# Side-chain replacements in a nanobody against a Bacillota pathogenicity island protein

Target, a pathogenicity island protein from Bacillota (possibly one domain of it): MSQVKSKFAEIPTHYDTKDVCRIVNIKQHMLYMKHGLFPVDMYYSKGLLVYVYDKAESEECYKKWCERTLE

Starting nanobody: QVQLQESGGGLVQAGGSLKLSCTASGLVDDLQNMGWFRQIARKKREFVASINTVYDLTNYLDSVKGRFIISRDDAKNTLYLQMNSLKPEDTAVYYCAARNYSDMSTSAEDYEYWGQGTQVTVSS

Here is the predicted structure of the unmutated complex.
């Protein structure tokens, strides 16, 4: 079995961290993509795959997820 | 690489108020969730309140809703817990906690960083 390594940096440096929302929940991430919302970065850190989203673009989906209305 | 330091605990009579503070230092720019837990000796740490620092969405333990208010001052990297209408059952050591991800959680094991705690004692 081949070893595959992430191509993403452990800590992203291209954007201001206060302008992003980081999530580690894969179901939340997949529901975002179903609604046309895509991450701006992904990286592996401390055993977790981290999905980085634009803060403003993700706000509606984030709130729906927290309210359990994102389907 | 984040340090959390609580302050503001003390002794107060039932019905009184206290405001707890937690100052974060170190690599604080990545924090996206902060919260308060409390512990009575030999029991599990109980979730009290949290705030998502991305959208300032808050979550509270049902028994403290309407009495406790979590807030923060981003410029000072400081988290607050205003505790009003205090009851003897609120007596505990209060801990500040934080994590780098916005995922909201009431489980202590999901938080990466912890303070040393501050004692709150509510006399009847």
């Amino acid at each position: 079995m081949s070893q595959v390594k992430s191509k993403f940096a452990e800590i992203p440096t291209h954007y201001d961290t206060k302008d992003v929302c980081r999530i580690v929940n894969i179901k939340q991430h997949m529901l975002y993509m179903k609604h046309g919302l895509f991450p701006v970065d992904m990286y592996y850190s401390k055993g977790l795959l981290v999905y980085v989203y634009d803060k403003a673009e993700s706000e509606e989906c984030y709130k729906k997820w927290c309210e359990r209305t994102l389907e | 690489q984040v340090q959390l330091q609580e302050s503001g605990g003390g002794l107060v009579q039932a019905g009184g108020s206290l405001k707890l503070s937690c100052t974060a230092s170190g690599l604080v720019d990545d924090l996206q969730n902060m919260g308060w837990f409390r512990q009575i000796a030999r029991k599990k740490r109980e979730f009290v309140a949290s705030i998502n620092t991305v959208y300032d969405l808050t979550n509270y333990l049902d028994s403290v809703k309407g009495r406790f208010i979590i807030s923060r001052d981003d410029a000072k990297n400081t988290l607050y817990l205003q505790m009003n209408s205090l009851k003897p059952e609120d007596t505990a050591v209060y801990y500040c906690a934080a994590r780098n991800y916005s995922d909201m959680s009431t489980s202590a094991e999901d938080y990466e960083y912890w303070g040393q705690g501050t004692q709150v004692t509510v006399s009847s």

The target site combines strand residues, including V20 to I23, L48 and V50, nearby loop residues V24, N25 and K46, and a helical face running from K55 to C66. The nanobody's CDR1 meets target V20 and R22, CDR2 lies against the helix, and CDR3 runs along target R22 to N25. Numbering is sequential along each chain, not by an antibody scheme, and residues belong to the binder unless marked as the target's.

All structures and binding outcomes here come from computation, not from experiment.

## D29E, Q32T and E112Y

As a variant of the starting design, D29E/Q32T/E112Y is predicted to be a far weaker binder. In CDR1, D29 only grazes target T17, whereas Q32 hydrogen-bonds to the backbone of target V20 and R22 and rests against R22. E112 in CDR3 forms a salt bridge with target K46. The variant has no reliable pose. Threonine may be too short for those hydrogen bonds and tyrosine lacks the charge, but the effects cannot be separated.

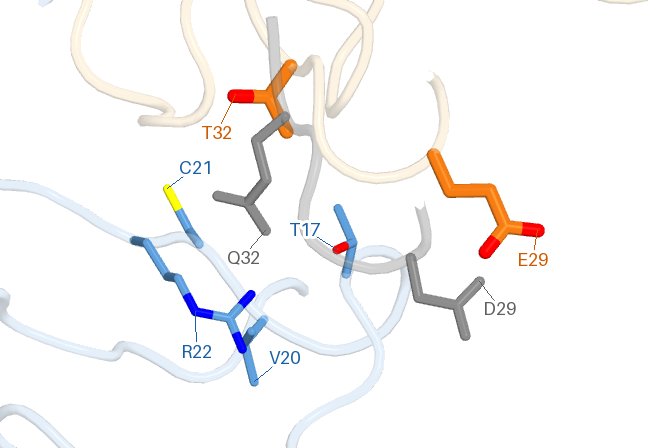
Q32T and D29E near target T17, V20, C21 and R22, with old side chains gray, new ones orange and target residues blue. The close-ups each come from a single predicted structure, whose polar contacts are dashed; the discussion ignores those that don't recur across predictions.

## Y55K, Y101S and S102D

According to the prediction, Y55K/Y101S/S102D binds far worse than the starting design. Y55 in CDR2 lies against target K55, E59 and Y62, with hydrogen bonds to target S58 and the K55 backbone. In CDR3, Y101 covers target V24, L48 and V50, and S102 hydrogen-bonds to target R22 and Y62. No dependable pose emerges. Losing two aromatic rings and adding a charge at a closely paired backbone could each contribute.

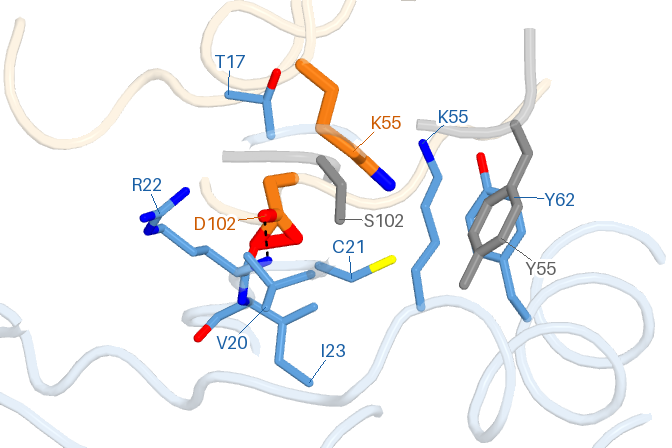
S102D and Y55K with target V20 to I23, K55 and Y62.

## D29N, R99A and Y101H

Predicted affinity falls with D29N/R99A/Y101H relative to the starting design. D29 and the CDR3 residue R99 make only marginal contact, with target T17 and V24 respectively. The smaller, more polar histidine may suit the hydrophobic patch under Y101 less well, although the pose is uncertain and the other replacements may matter too.

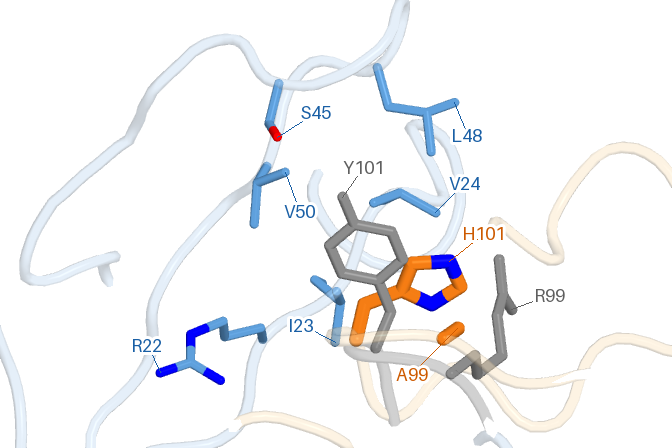
Y101H and R99A with target R22, V24, L48 and V50.

## D30T

D30T is expected to be a weaker binder than the starting design. D30 in CDR1 hydrogen-bonds to target R22 through its backbone, which threonine retains, so that contact does not explain the result. The variant cannot be placed reliably. Loss of negative charge near the arginine, or a change in loop shape, is a possible cause.

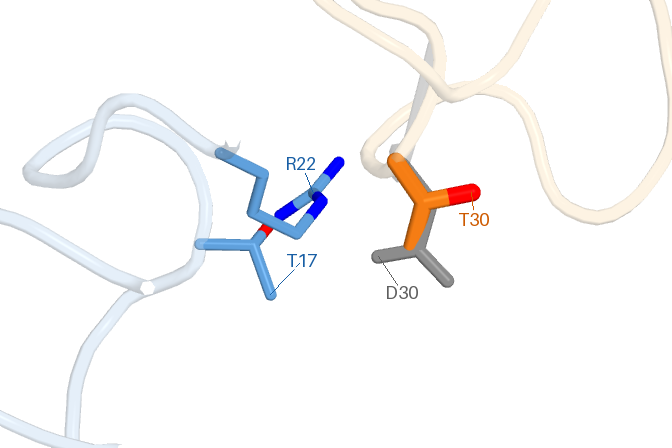
D30T laid onto the earlier design's pose, beside target T17 and R22.

## N52A, Y55F and S102A

In the prediction, N52A/Y55F/S102A binds better than the starting design. A52 in CDR2 keeps the packing of N52 against target Y62 without its hydrogen bond. F55 still lies against target K55, E59 and Y62 but gives up the tyrosine's hydrogen bonds. A102 loses the serine's side-chain bond to target R22 while keeping backbone bonds to target R22 and Y62. V54 no longer rests on target K55.

The lost polar contacts may not have repaid the cost of removing those groups from water, though no single replacement can be credited. All three are carried forward.

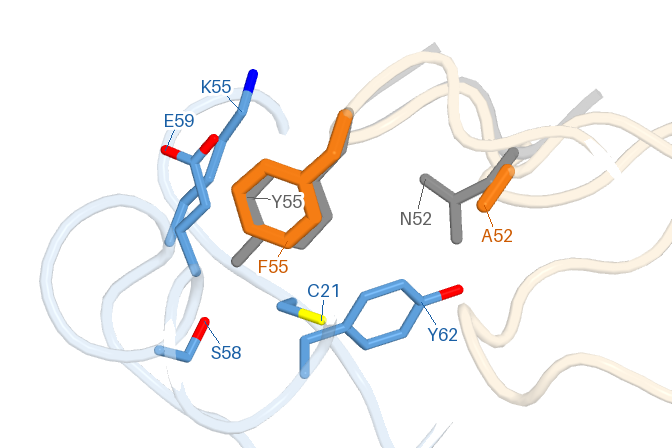
Y55F and N52A with target C21, K55, S58, E59 and Y62.

## A52W

Computed affinity drops sharply with A52W compared with the best design so far. A52 sits directly against target Y62, and the tryptophan variant yields no credible pose. A space that accepts alanine or asparagine probably cannot hold an indole ring.

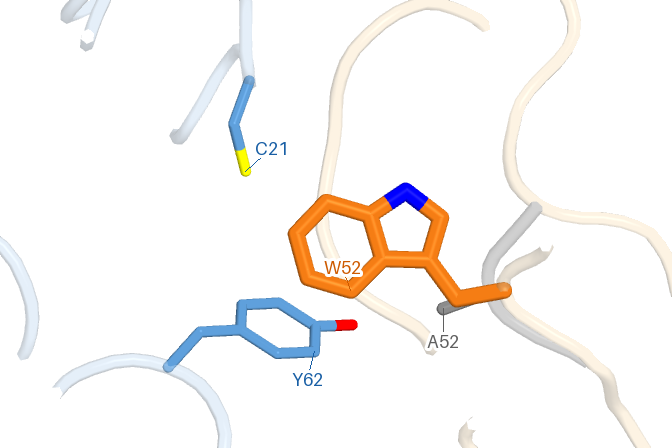
A52W laid onto the earlier design's pose, beside target C21 and Y62.

## Y101N

As a variant of the best design so far, Y101N is predicted to be a far weaker binder. The tyrosine covers target V24, L48 and V50, while the asparagine variant has no well-defined placement. Because this replacement stands alone, it suggests that the aliphatic patch needs a broad, largely nonpolar partner.

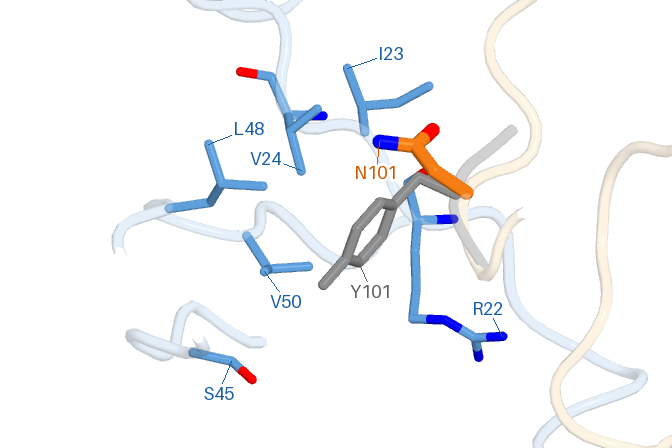
Y101N laid onto the earlier design's pose, with target V24, L48 and V50.

## D30Y, A52Y and D103G

According to the prediction, D30Y/A52Y/D103G binds far worse than the best design so far. D30 adjoins target R22, and A52 abuts target Y62. D103 in CDR3 packs against target I23 and V24 and hydrogen-bonds to the backbone of target V24 and N25. The new pose is unreliable. Crowding at position 52 would agree with A52W, but the loss of either aspartate may also contribute.

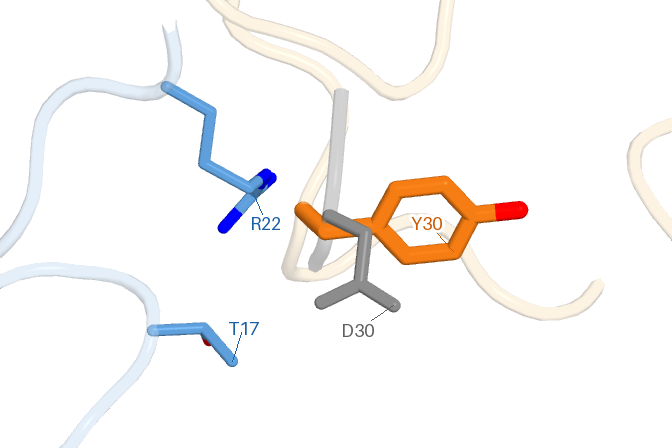
D30Y laid onto the earlier design's pose, beside target T17 and R22.

## F55W, A102Q and D103Y

Predicted affinity is much lower for F55W/A102Q/D103Y than for the best design so far. F55 rests on the target helix, while A102 and D103 hold CDR3 against target R22 to N25. All three side chains grow, and no trustworthy pose results. Crowding is plausible but cannot be assigned to one position.

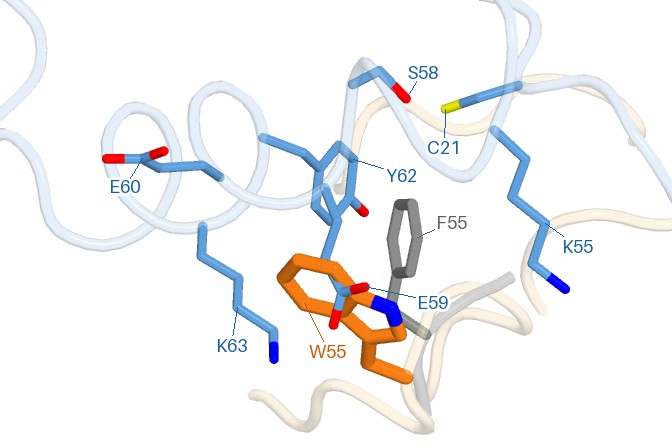
F55W laid onto the earlier design's pose, with target C21, K55, E59, Y62 and K63.

## N100W

N100W is expected to be a stronger binder than the best design so far. N100 in CDR3 contacts target R22 through a backbone hydrogen bond. Tryptophan keeps that bond and adds packing against the arginine, whose flat, charged end is a good partner for an aromatic ring.

Elsewhere, F55 and A102 gain contact with target C21 and L57 with target K63, while the salt bridge from E112 to target K46 is lost. The added packing appears to outweigh that loss, and W100 is carried forward.

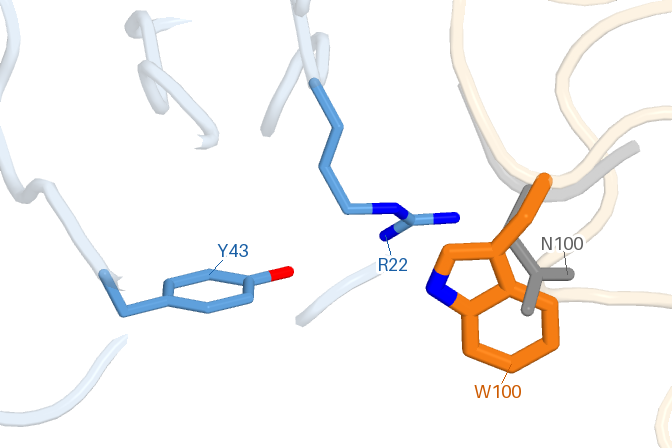
N100W with target R22 and Y43.

## F55W

In the prediction, F55W alone binds worse than the best design so far. Tryptophan keeps the phenylalanine's contacts with target C21, K55, E59 and Y62 and also reaches target K63. The contacts therefore do not explain the decline, though the larger ring may fit less comfortably against the helix.

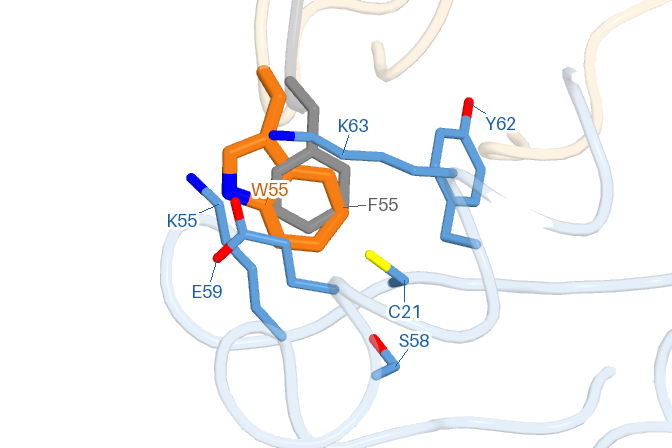
F55W with target C21, K55, E59, Y62 and K63.

## F55Y, A102S and D103G

Computed affinity falls steeply with F55Y/A102S/D103G relative to the best design so far, and the pose is uncertain. Two replacements restore the starting hydroxyl groups, one at the target helix and one beside target R22. The third removes the side chain that engages target I23, V24 and N25. Since Y55 and S102 are compatible with the starting pose, D103G is a reasonable suspect, but it is not tested alone.

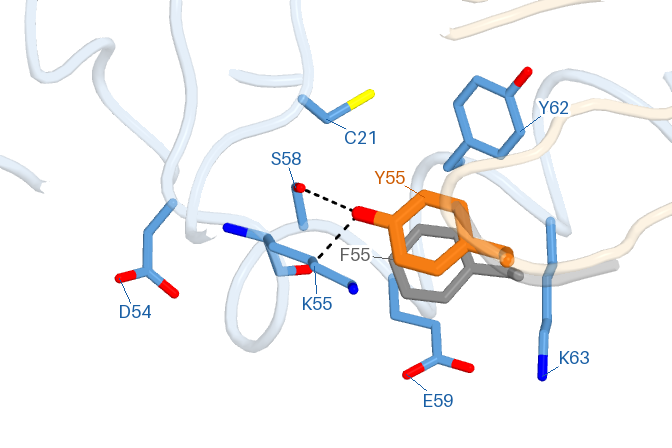
F55Y with target C21, K55, S58, E59 and Y62.

## Q32Y

As a variant of the best design so far, Q32Y is predicted to be a far weaker binder. The glutamine amide can both donate and accept hydrogen bonds, which suits the backbone of target V20 and R22. The tyrosine variant has no dependable pose, probably because a rigid ring cannot reproduce that geometry.

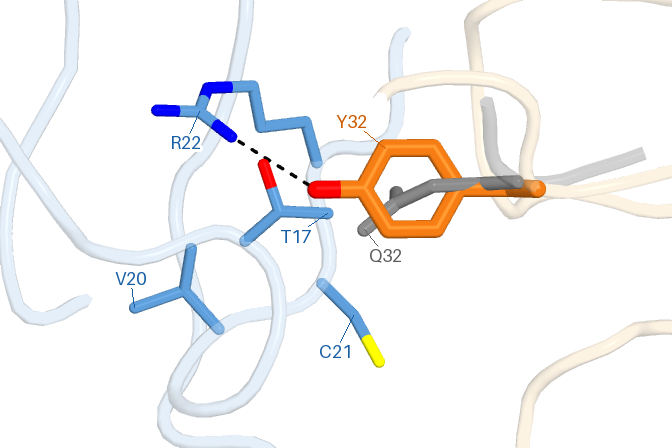
Q32Y with target T17, V20, C21 and R22.

## D30G, L57D and Y101Q

According to the prediction, D30G/L57D/Y101Q binds far worse than the best design so far. In that design, D30 hydrogen-bonds to target T17 as well as R22, L57 in CDR2 lies on target Y62, K63 and C66, and Y101 covers target R22, V24, L48 and V50. The variant cannot be placed with confidence. Putting polar groups on two packing surfaces may be responsible, as may a more flexible CDR1.

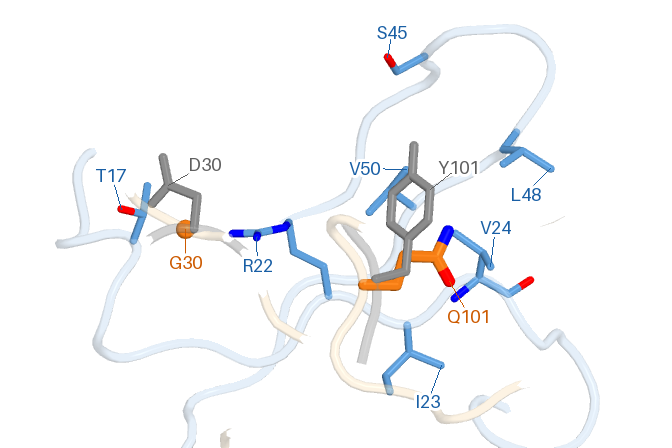
Y101Q and D30G laid onto the earlier design's pose, with target T17, R22, V24, L48 and V50.

## N33L

Predicted affinity rises with N33L over the best design so far. N33 in CDR1 only brushes target Y62, and leucine makes no persistent target contact, so direct contacts do not explain the gain. Elsewhere, W100 gains packing on target K46 and V50, and A102 on target Y62. The hydrogen bond from D30 to target T17 is lost, as are the contacts of V54 with target Y62 and Y101 with target V50.

Leucine may act indirectly by adjusting how the loops sit. L33 is carried forward.

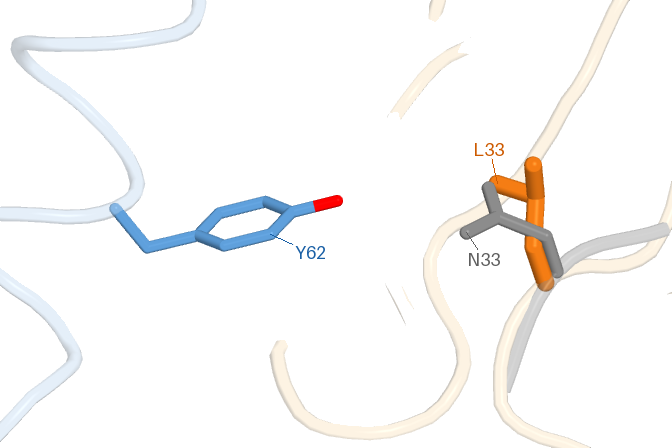
N33L beside target Y62.

## F55L

F55L is expected to be a far weaker binder than the best design so far. Phenylalanine spans target C21, K55, E59 and Y62, whereas leucine reaches only target E59 and K63. V54 regains contact with target Y62, evidently without compensating. Hydrophobicity alone seems insufficient here, and the reach and flat face of the ring probably matter.

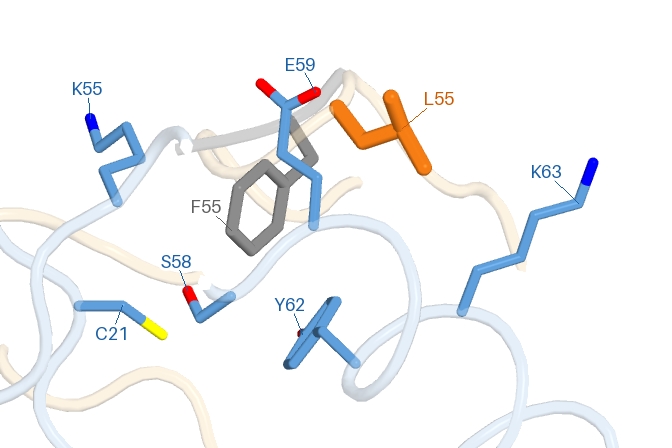
F55L with target C21, K55, E59, Y62 and K63.

## Q32L, A102Y and M104F

In the prediction, Q32L/A102Y/M104F binds far worse than the best design so far, with no reliable pose. Leucine cannot form the Q32 side-chain bonds to the target backbone. Tyrosine adds bulk where A102 sits between target R22 and Y62, and phenylalanine replaces the flexible CDR3 methionine that rests on target C66. Their contributions are unresolved.

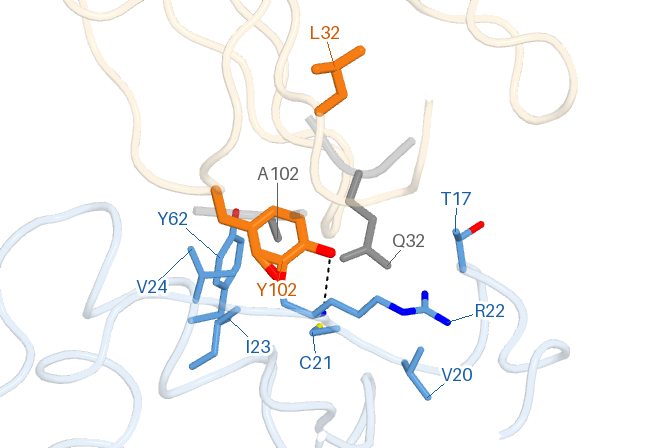
A102Y and Q32L with target V20 to V24 and Y62.

## Y101K

Computed affinity declines sharply with Y101K compared with the best design so far. Y101 now lies against target R22, V24 and L48, and the lysine variant gives no credible pose. As with asparagine, loss of the ring is a likely cause, here perhaps compounded by a positive charge near the target arginine.

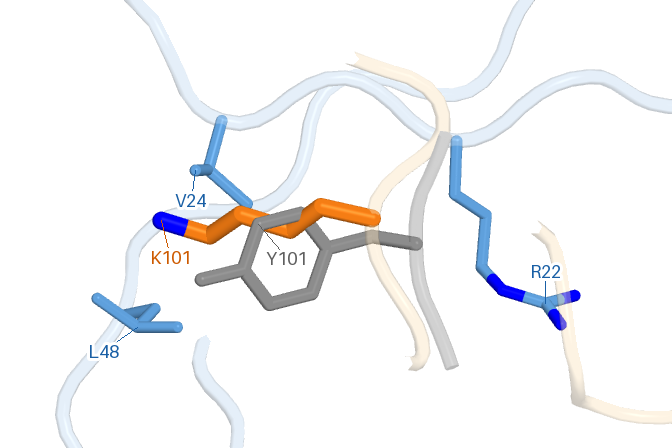
Y101K laid onto the earlier design's pose, with target R22, V24 and L48.

## F55R

As a variant of the best design so far, F55R is predicted to be a far weaker binder. F55 packs against target C21, K55, E59 and Y62. Arginine could in principle pair with target E59, but no dependable pose is found. A flexible cation near target K55 and K63 is probably a poor substitute for the ring.

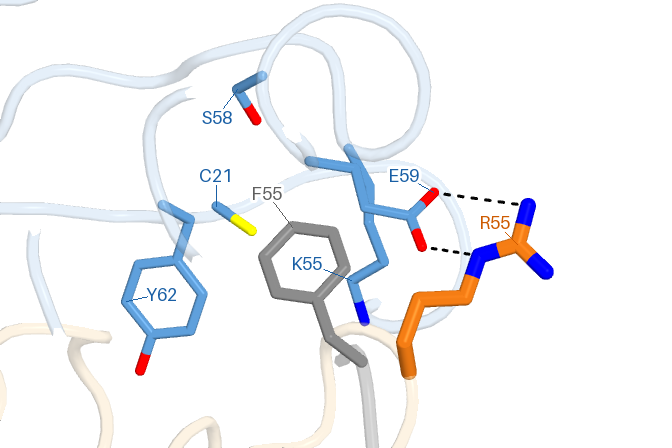
F55R with target C21, K55, S58, E59 and Y62.

## Final design

The best design overall carries N33L, N52A, Y55F, N100W and S102A. It is predicted to bind far better than the starting nanobody, and its modelled interface is confident and again includes the salt bridge from E112 to target K46.

Final sequence: QVQLQESGGGLVQAGGSLKLSCTASGLVDDLQLMGWFRQIARKKREFVASIATVFDLTNYLDSVKGRFIISRDDAKNTLYLQMNSLKPEDTAVYYCAARWYADMSTSAEDYEYWGQGTQVTVSS

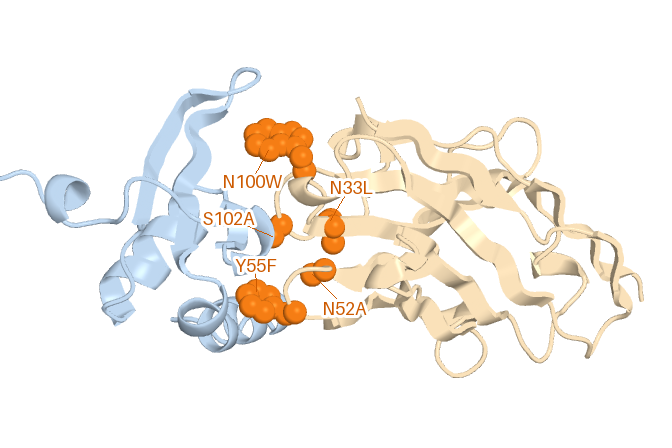
The final complex, with the target pale blue, the binder pale orange and side chains that differ from the start shown as orange spheres.

## What the target wants from a binder

The predictions favor a binder that combines hydrogen bonds to the target's backbone with aromatic packing. Target R22 is central, engaging the backbones of D30, W100 and A102, the amide of Q32 and the rings of W100 and Y101. The preferred residues are aspartate at 30, glutamine at 32, tryptophan at 100, and tyrosine at 101 over target V24 and L48. D103 bonds to the backbone of target V24 and N25 and appears worth keeping, although it is only ever replaced in combination.

Along the target helix, the predictions favor phenylalanine at 55, with nonpolar L57 and M104 retained near target C66. Small side chains suit 52 and 102 beside target Y62, though the benefit of the two alanines is not separated from that of F55. Leucine is favored at 33, apparently for indirect reasons.

The replacements to avoid, on these predictions, are bulky rings at 52 and 32, threonine at 30, polar or charged substitutes for the ring at 101, and leucine, arginine or, less severely, tryptophan at 55. Added bulk is favored beside target R22 at position 100, but elsewhere fit appears to matter more than size or an extra contact.